# A minibinder at an exposed strand of GTP cyclohydrolase 1

An exposed β-strand poses a mixed chemical problem: its backbone needs hydrogen-bond partners, while its side chains can place greasy and charged groups side by side. The site here was such a strand, flanked by loops and helices, on GTP cyclohydrolase 1 from Bacteria candidate phyla.

Target sequence: MSESPGAIARLVGQLLKELGEDAFREGLERTPDRVEKALRYLTGGYRMEVADILNGALFVEEYDEMVVVKDIDVFSLCEHHLLPFFGKCHVAYMPRKKIVGLSKIPRLVEMYSRRLQVQERLTTQIATTLNEVLQPRGVAVVMEAVHLCMVMRGVEKQNSKAVTSAMLGAFRDRPETRAEFMELIKARGGLQI

Starting minibinder, 63 residues: RRRSERYRVFIFYELLPDGDILIQVRIYDDEGLAAEFEFTGDENLFEEYYEQIREKIDDFINR

In silico complex, binder last:
């Protein structure tokens, strides 16, 4: 992957003309540069590596344990229209011998989110990566997001959310474990202190 | 002397609106909630918090 500074901005200038705008009017003068910066930020996940994020694994005593990282902000670009989808992601795993720092889970979500994406693939990528790296008893990922391509194009009512999930290991195989996780992420105040 | 088979451990991690982190640990036995720990602070202190969390869990379960 290589980046040519100004290359996206030039394409945006051409895009503005094709949309019927005057790309040189004052209000659009800096738009090509601003869009390039925004798009390079929103696609920064292509330059991130799993090994750099999920490093420094710790080896621990094995307990009947569930680690839950909920309400992770998700901001991504739908690959079909290059329009945003955004929402919340909830991740859990049941460790065996390996754990990683808890803050690394949101960073992994961010890495895969900052790409052109499909929500179902994004959900699955997070789950399978955690499963492969940590080799846990199970992984669960649930994502709830609004897709602006559906809202802004008049296809759907506002507040329509797409929900996707990936359940691996114990979360797939044990209904009570899966139900327990689902209750934990649904209860905004039920397990609050 | 008590062993891990009696306990279930839940660890919740949450990024707060102000950028701090909240980590909650809940340990249950057959009678309900047996222990609860909470840590709040800067994300950059995570390794210190996590080691303390593991130590508290181990100490409680193995007392």
């Amino acid at each position: 992957m290589s980046e040519s500074p100004g290359a996206i901005a030039r394409l945006v200038g051409q895009l503005l003309k094709e949309l019927g705008e005057d790309a040189f009017r004052e209000g659009l003068e800096r738009t090509p540069d601003r869009v390039e910066k925004a798009l390079r930020y929103l696609t920064g996940g292509y330059r991130m590596e799993v090994a750099d994020i999920l490093n420094g694994a710790l080896f621990v005593e094995e307990y009947d344990e569930m680690v839950v990282v909920k309400d992770i902000d998700v901001f991504s670009l739908c690959e079909h229209h290059l329009l945003p989808f955004f929402g919340k992601c909830h991740v859990a795993y049941m460790p065996r011998k390996k754990i990683v720092g808890l803050s690394k889970i949101p960073r992994l979500v961010e890495m895969y989110s900052r790409r052109l994406q499909v929500q179902e693939r994004l959900t699955t990528q997070i789950a399978t990566t955690l499963n492969e790296v940590l080799q846990p008893r199970g992984v669960a990922v649930v994502m709830e997001a609004v897709h602006l391509c559906m809202v802004m194009r008049g296809v759907e009512k506002q507040n329509s959310k797409a929900v996707t999930s990936a359940m691996l290991g114990a979360f797939r195989d044990r209904p009570e474990t899966r139900a327990e996780f689902m209750e934990l992420i649904k209860a905004r105040g039920g397990l609050q202190i | 002397r008590r062993r891990s088979e009696r306990y279930r451990v839940f660890i919740f991690y949450e990024l707060l609106p102000d950028g701090d982190i909240l980590i909650q640990v809940r340990i249950y036995d057959d009678e309900g909630l047996a222990a609860e720990f909470e840590f709040t602070g800067d994300e950059n202190l995570f390794e210190e918090y996590y080691e303390q969390i593991r130590e508290k869990i181990d100490d409680f379960i193995n007392r």

None of these binders was made or assayed, so all structures and binding effects are predictions.

In the starting model, the binder's first strand paired with the target's backbone at D64, M66 and V68. The binder's second helix lay across the neighbouring surface, from target L102 to Y63. Each step altered the template, meaning the best design up to that point.

## The surface around target L102 and S103

Step 1, Y13F, was predicted to bind far worse. The binder's tyrosine had paired with the backbone of target V68 and rested against V69, L102 and S103. Without the hydroxyl, the binder could not be placed reliably, which suggests that the ring's polar tip mattered, although no hydrogen bond from it had been seen.

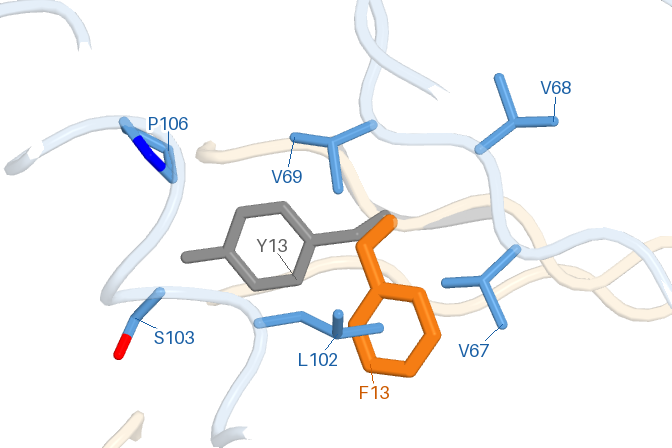
Y13F near target V69, L102 and S103, with the old side chain gray, the new one orange and target residues blue. Throughout, dashed lines are the polar contacts of just the one model drawn; the discussion ignores those that don't recur across predictions.

With F46E in step 2, the modelled interaction got much stronger. The phenylalanine, on the binder's second helix, had leaned on target G101 and L102. Glutamate lay against L102 and S103, hydrogen-bonding to the backbone of both and to the serine side chain. A carboxylate accepts hydrogen bonds from amides and hydroxyls, so it probably satisfied groups that a phenyl ring could only cover. This design became the template.

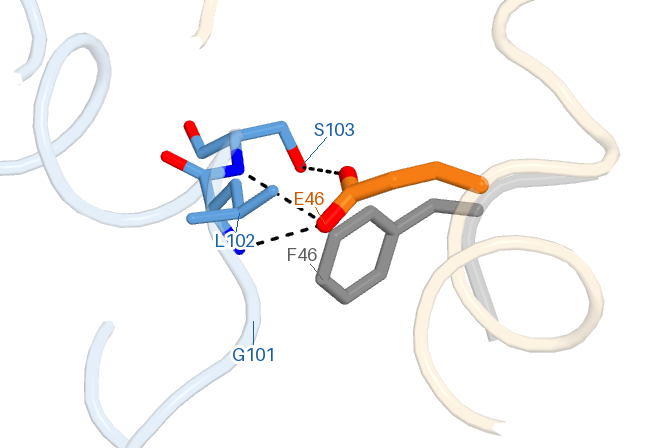
F46E beside target G101, L102 and S103.

## The flanks of the paired strand

Step 3 combined S4W/F10L/R26Q/R54F and was computed to be highly unfavorable. In the template, binder S4 had touched target Y63, F10 had nestled among target M66, E180 and L184, and R26 had reached target G190. Binder R54 had lain over target V60 and I99 while forming a salt bridge with E65. The variant gave no trustworthy complex, so the blame could not be apportioned.

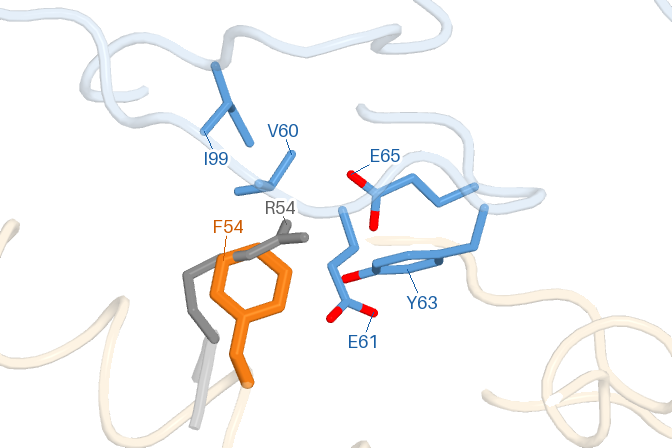
R54F among target V60, Y63, E65 and I99.

In step 4, L22F was predicted to impair binding. Neither side chain at this position on the binder's second strand made a persistent contact with the target, so the contacts left the loss unexplained.

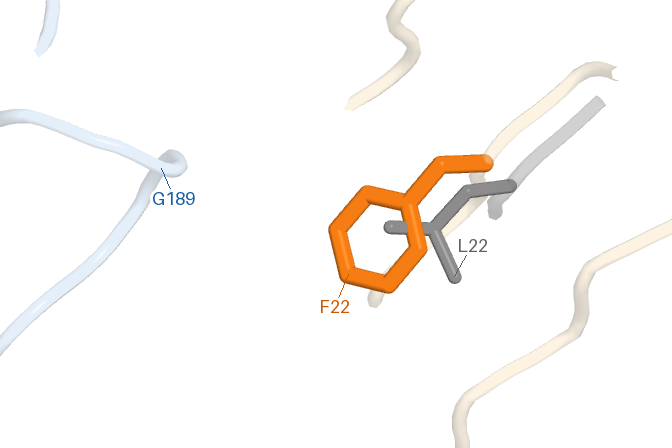
L22F with target G189.

## The paired strand and the helix beside it

I11T/E14R/Y50R/N62S, step 5, made the modelled interaction much weaker. Binder T11 kept the strand pairing and hydrogen-bonded to target E65, but lost isoleucine's contact with L102. Binder R50 gave up target I99 and L102 while picking up L58, and binder E46 lost its bond to the target's S103 side chain. A new salt bridge from binder R14 to target D71 did not rescue the design, and binder S62 stayed clear of the target. Poorer nonpolar packing was a plausible cause.

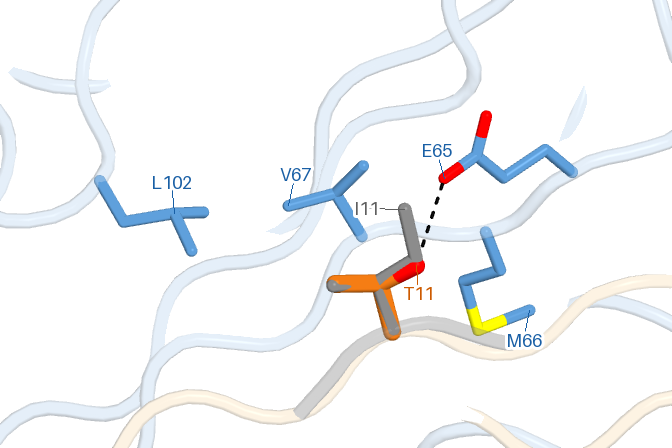
I11T near target E65, M66, V67 and L102.

Step 6, R8K/F10K/Y13K/E36L, was predicted to bind far worse, and no dependable arrangement emerged. Binder R8 had formed salt bridges with target D64 and E180, whereas binder E36 had no lasting contact. Lysines at binder positions 10 and 13 replaced rings that had covered target M66, L184, V69 and L102, and charge presumably suited those greasy surfaces poorly.

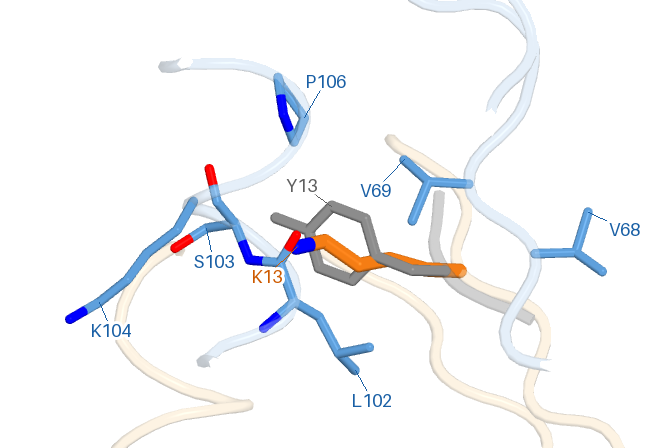
Y13K, laid onto the template's pose, near target V69, L102 and S103.

In step 7, I11K alone was computed to be strongly unfavorable. The lysine kept the backbone pairing and gained a salt bridge to target E65, but abandoned V67 and L102. The binder's helix also loosened, with Y50 leaving target G101 and L102, and R54 leaving target V60. An ion pair apparently could not repay the loss of isoleucine's close fit.

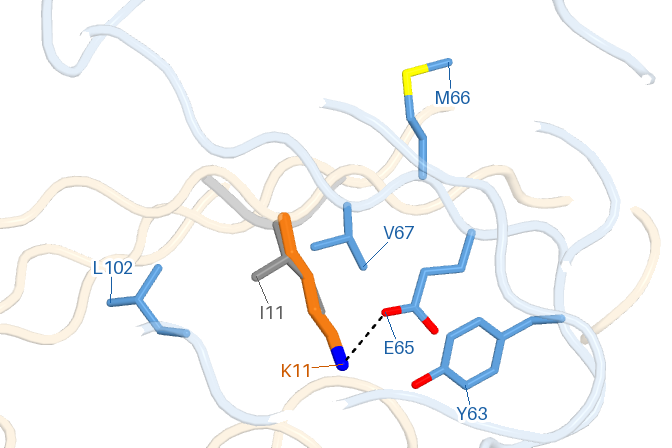
I11K beside target E65, V67 and L102.

Shortening the acid with E46D in step 8 was predicted to impair binding severely. Glutamate's hydrogen bonds to target L102 and S103 vanished, and aspartate found no stable replacement. Since the charge was unchanged, the likely problem was reach: aspartate is one methylene shorter.

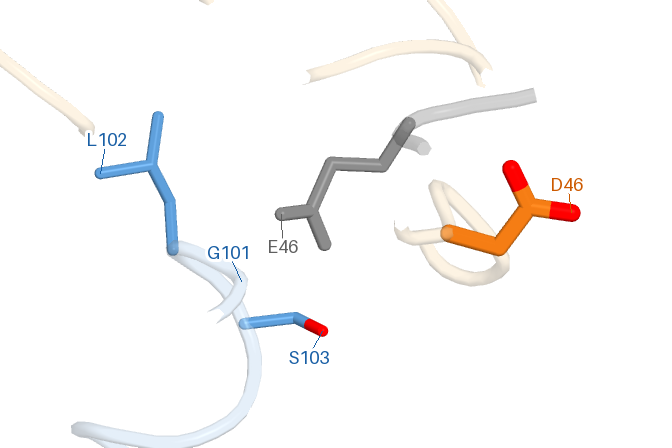
E46D with target G101, L102 and S103.

## The target loop from L58 to D64

Step 9 introduced F12M/E14Q/E36K/R54Q, and the modelled interaction got weaker. Binder M12 retained phenylalanine's contacts with target V68 and L184, Q14 hydrogen-bonded to target D71, and K36 stayed off the interface. The clearest loss was at binder position 54, where glutamine kept neither the packing on target V60 and I99 nor the salt bridge to E65, though this change was not tested alone.

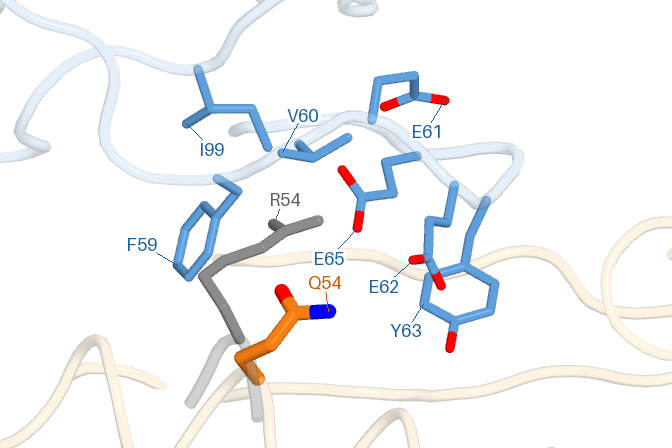
R54Q near target V60, Y63, E65 and I99.

Step 10, V9I/F12I/L22F/Y50L, was predicted to bind better. The larger binder I9 preserved the strand pairing and the contact with target E65 while also reaching Y63. Binder I12 exchanged target V68 for K70 and kept L184. Binder L50 sat on target L58 and I99, releasing G101 and L102, and binder I11 also lost touch with L102. A snugger aliphatic fit against the loop may explain the gain, but no single change could be credited. All four entered the template, including L22F, which had been unfavorable by itself.

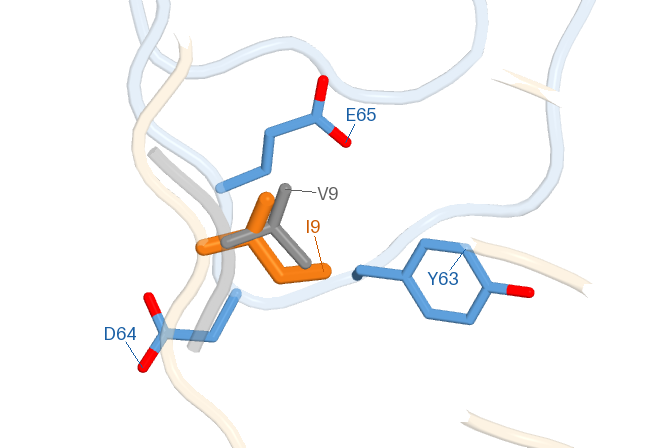
V9I alongside target Y63, D64 and E65.

For step 11, E14P/R26H/R54K/I61L was computed to be very unfavorable against this new template. Binder P14 lost the salt bridge to target K70, and K54 only grazed the target loop, forfeiting arginine's bridge to E65. Binder H26 made no lasting contact, and L61 still met target Y63. Binder L15 gained a backbone hydrogen bond to target K70, seemingly too little to offset the losses.

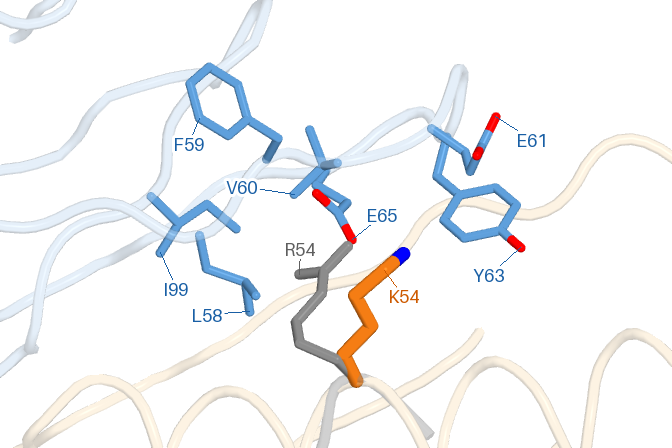
R54K near target L58, V60, E65 and I99.

D58Y, step 12, left predicted binding essentially unchanged. The binder's aspartate had hydrogen-bonded to target Y63, whereas tyrosine merely brushed target E61 and Y63. That bond therefore seemed to contribute little, and the template was retained.

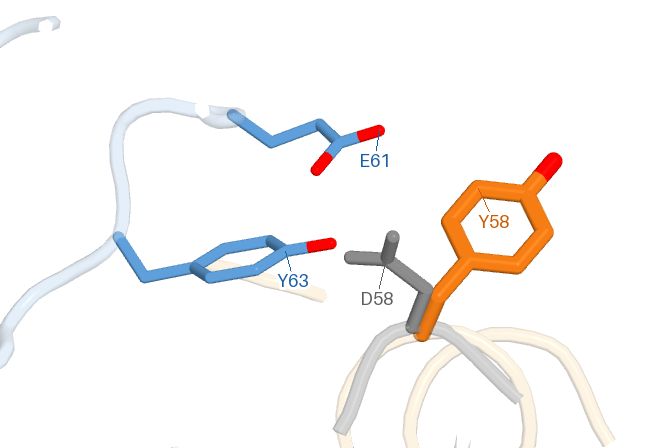
D58Y next to target E61 and Y63.

## Across the strand and helix contacts

With F10L/I11M/E14R/D58E in step 13, the modelled interaction became far weaker. Binder L10 no longer reached target E180, and M11 touched target L102 instead of V67. Binder R14 switched its salt bridge from target K70 to D71, while E58 approached the like charge of target E61. The binder's helix also lost packing on target I99 and Y63, so the damage may have been spread over several sites.

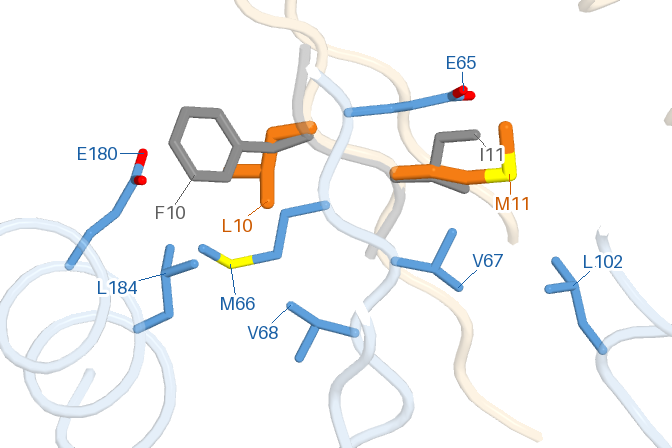
I11M and F10L with target M66, V67, L102, E180 and L184.

Step 14, I11E/Y13W/E46R/L50A, was predicted to bind much worse. Binder E11 put an acid beside target E65, W13 lost contact with target S103, and A50 was too small to do more than skim target L58 and G101. Binder R46 still lay against target L102 and S103 but made none of glutamate's hydrogen bonds, consistent with that spot needing an acceptor. Any of these could have contributed.

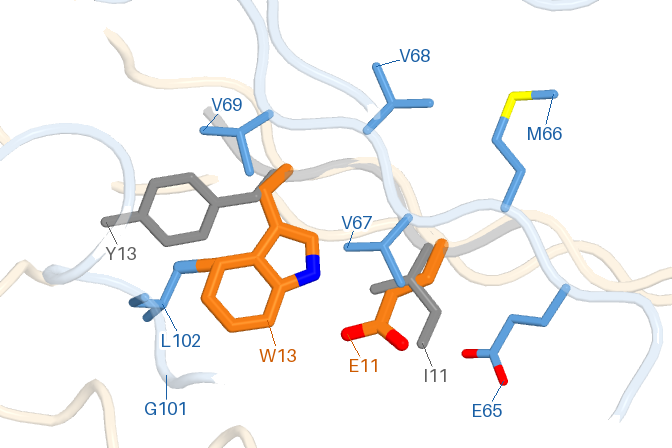
Y13W and I11E with target E65, V67, V69 and L102.

Y7W/R8Y/E46A/R54K, in step 15, was predicted to impair binding greatly. Binder W7 remained peripheral, and here K54 kept arginine's contacts. Binder Y8, however, lost the salt bridge to target E180, and A46 lost the hydrogen bonds to target L102 and S103. Given the result for E46D, removing the glutamate was the leading suspect.

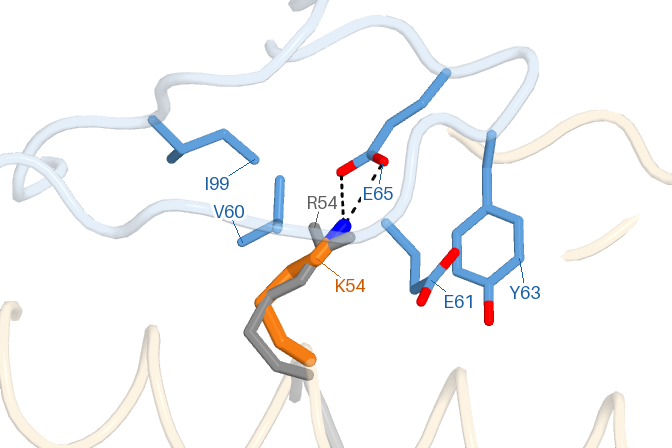
R54K among target V60, Y63, E65 and I99.

## The whole interface

The best design was the template from step 10. It carried V9I/F12I/L22F/F46E/Y50L and was predicted to bind far better than the starting minibinder.

Final sequence: RRRSERYRIFIIYELLPDGDIFIQVRIYDDEGLAAEFEFTGDENLEEEYLEQIREKIDDFINR

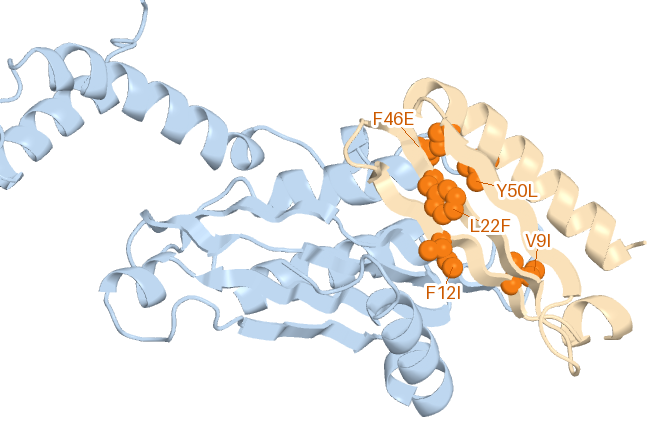
The final complex, with the target pale blue, the binder pale orange and side chains that differ from the start as orange spheres.

The predictions favored a binder strand paired with the target's backbone from D64 to K70, backed by a helix. Single changes gave the firmest evidence for three binder residues: a glutamate at 46 long enough to hydrogen-bond with target L102 and S103, a tyrosine at 13 against target V69, L102 and S103, and a nonpolar isoleucine at 11 over target V67.

Grouped changes gave more tentative support to aliphatic side chains at binder positions 9, 12 and 50, phenylalanine at 10 against target M66 and L184, and arginines at 8 and 54 facing target E180 and E65. Binder position 58 tolerated tyrosine in place of aspartate.

The models argued against shortening or removing the binder's acid at 46, dropping the hydroxyl at 13, and putting charge at 11, even where that charge bought a new salt bridge.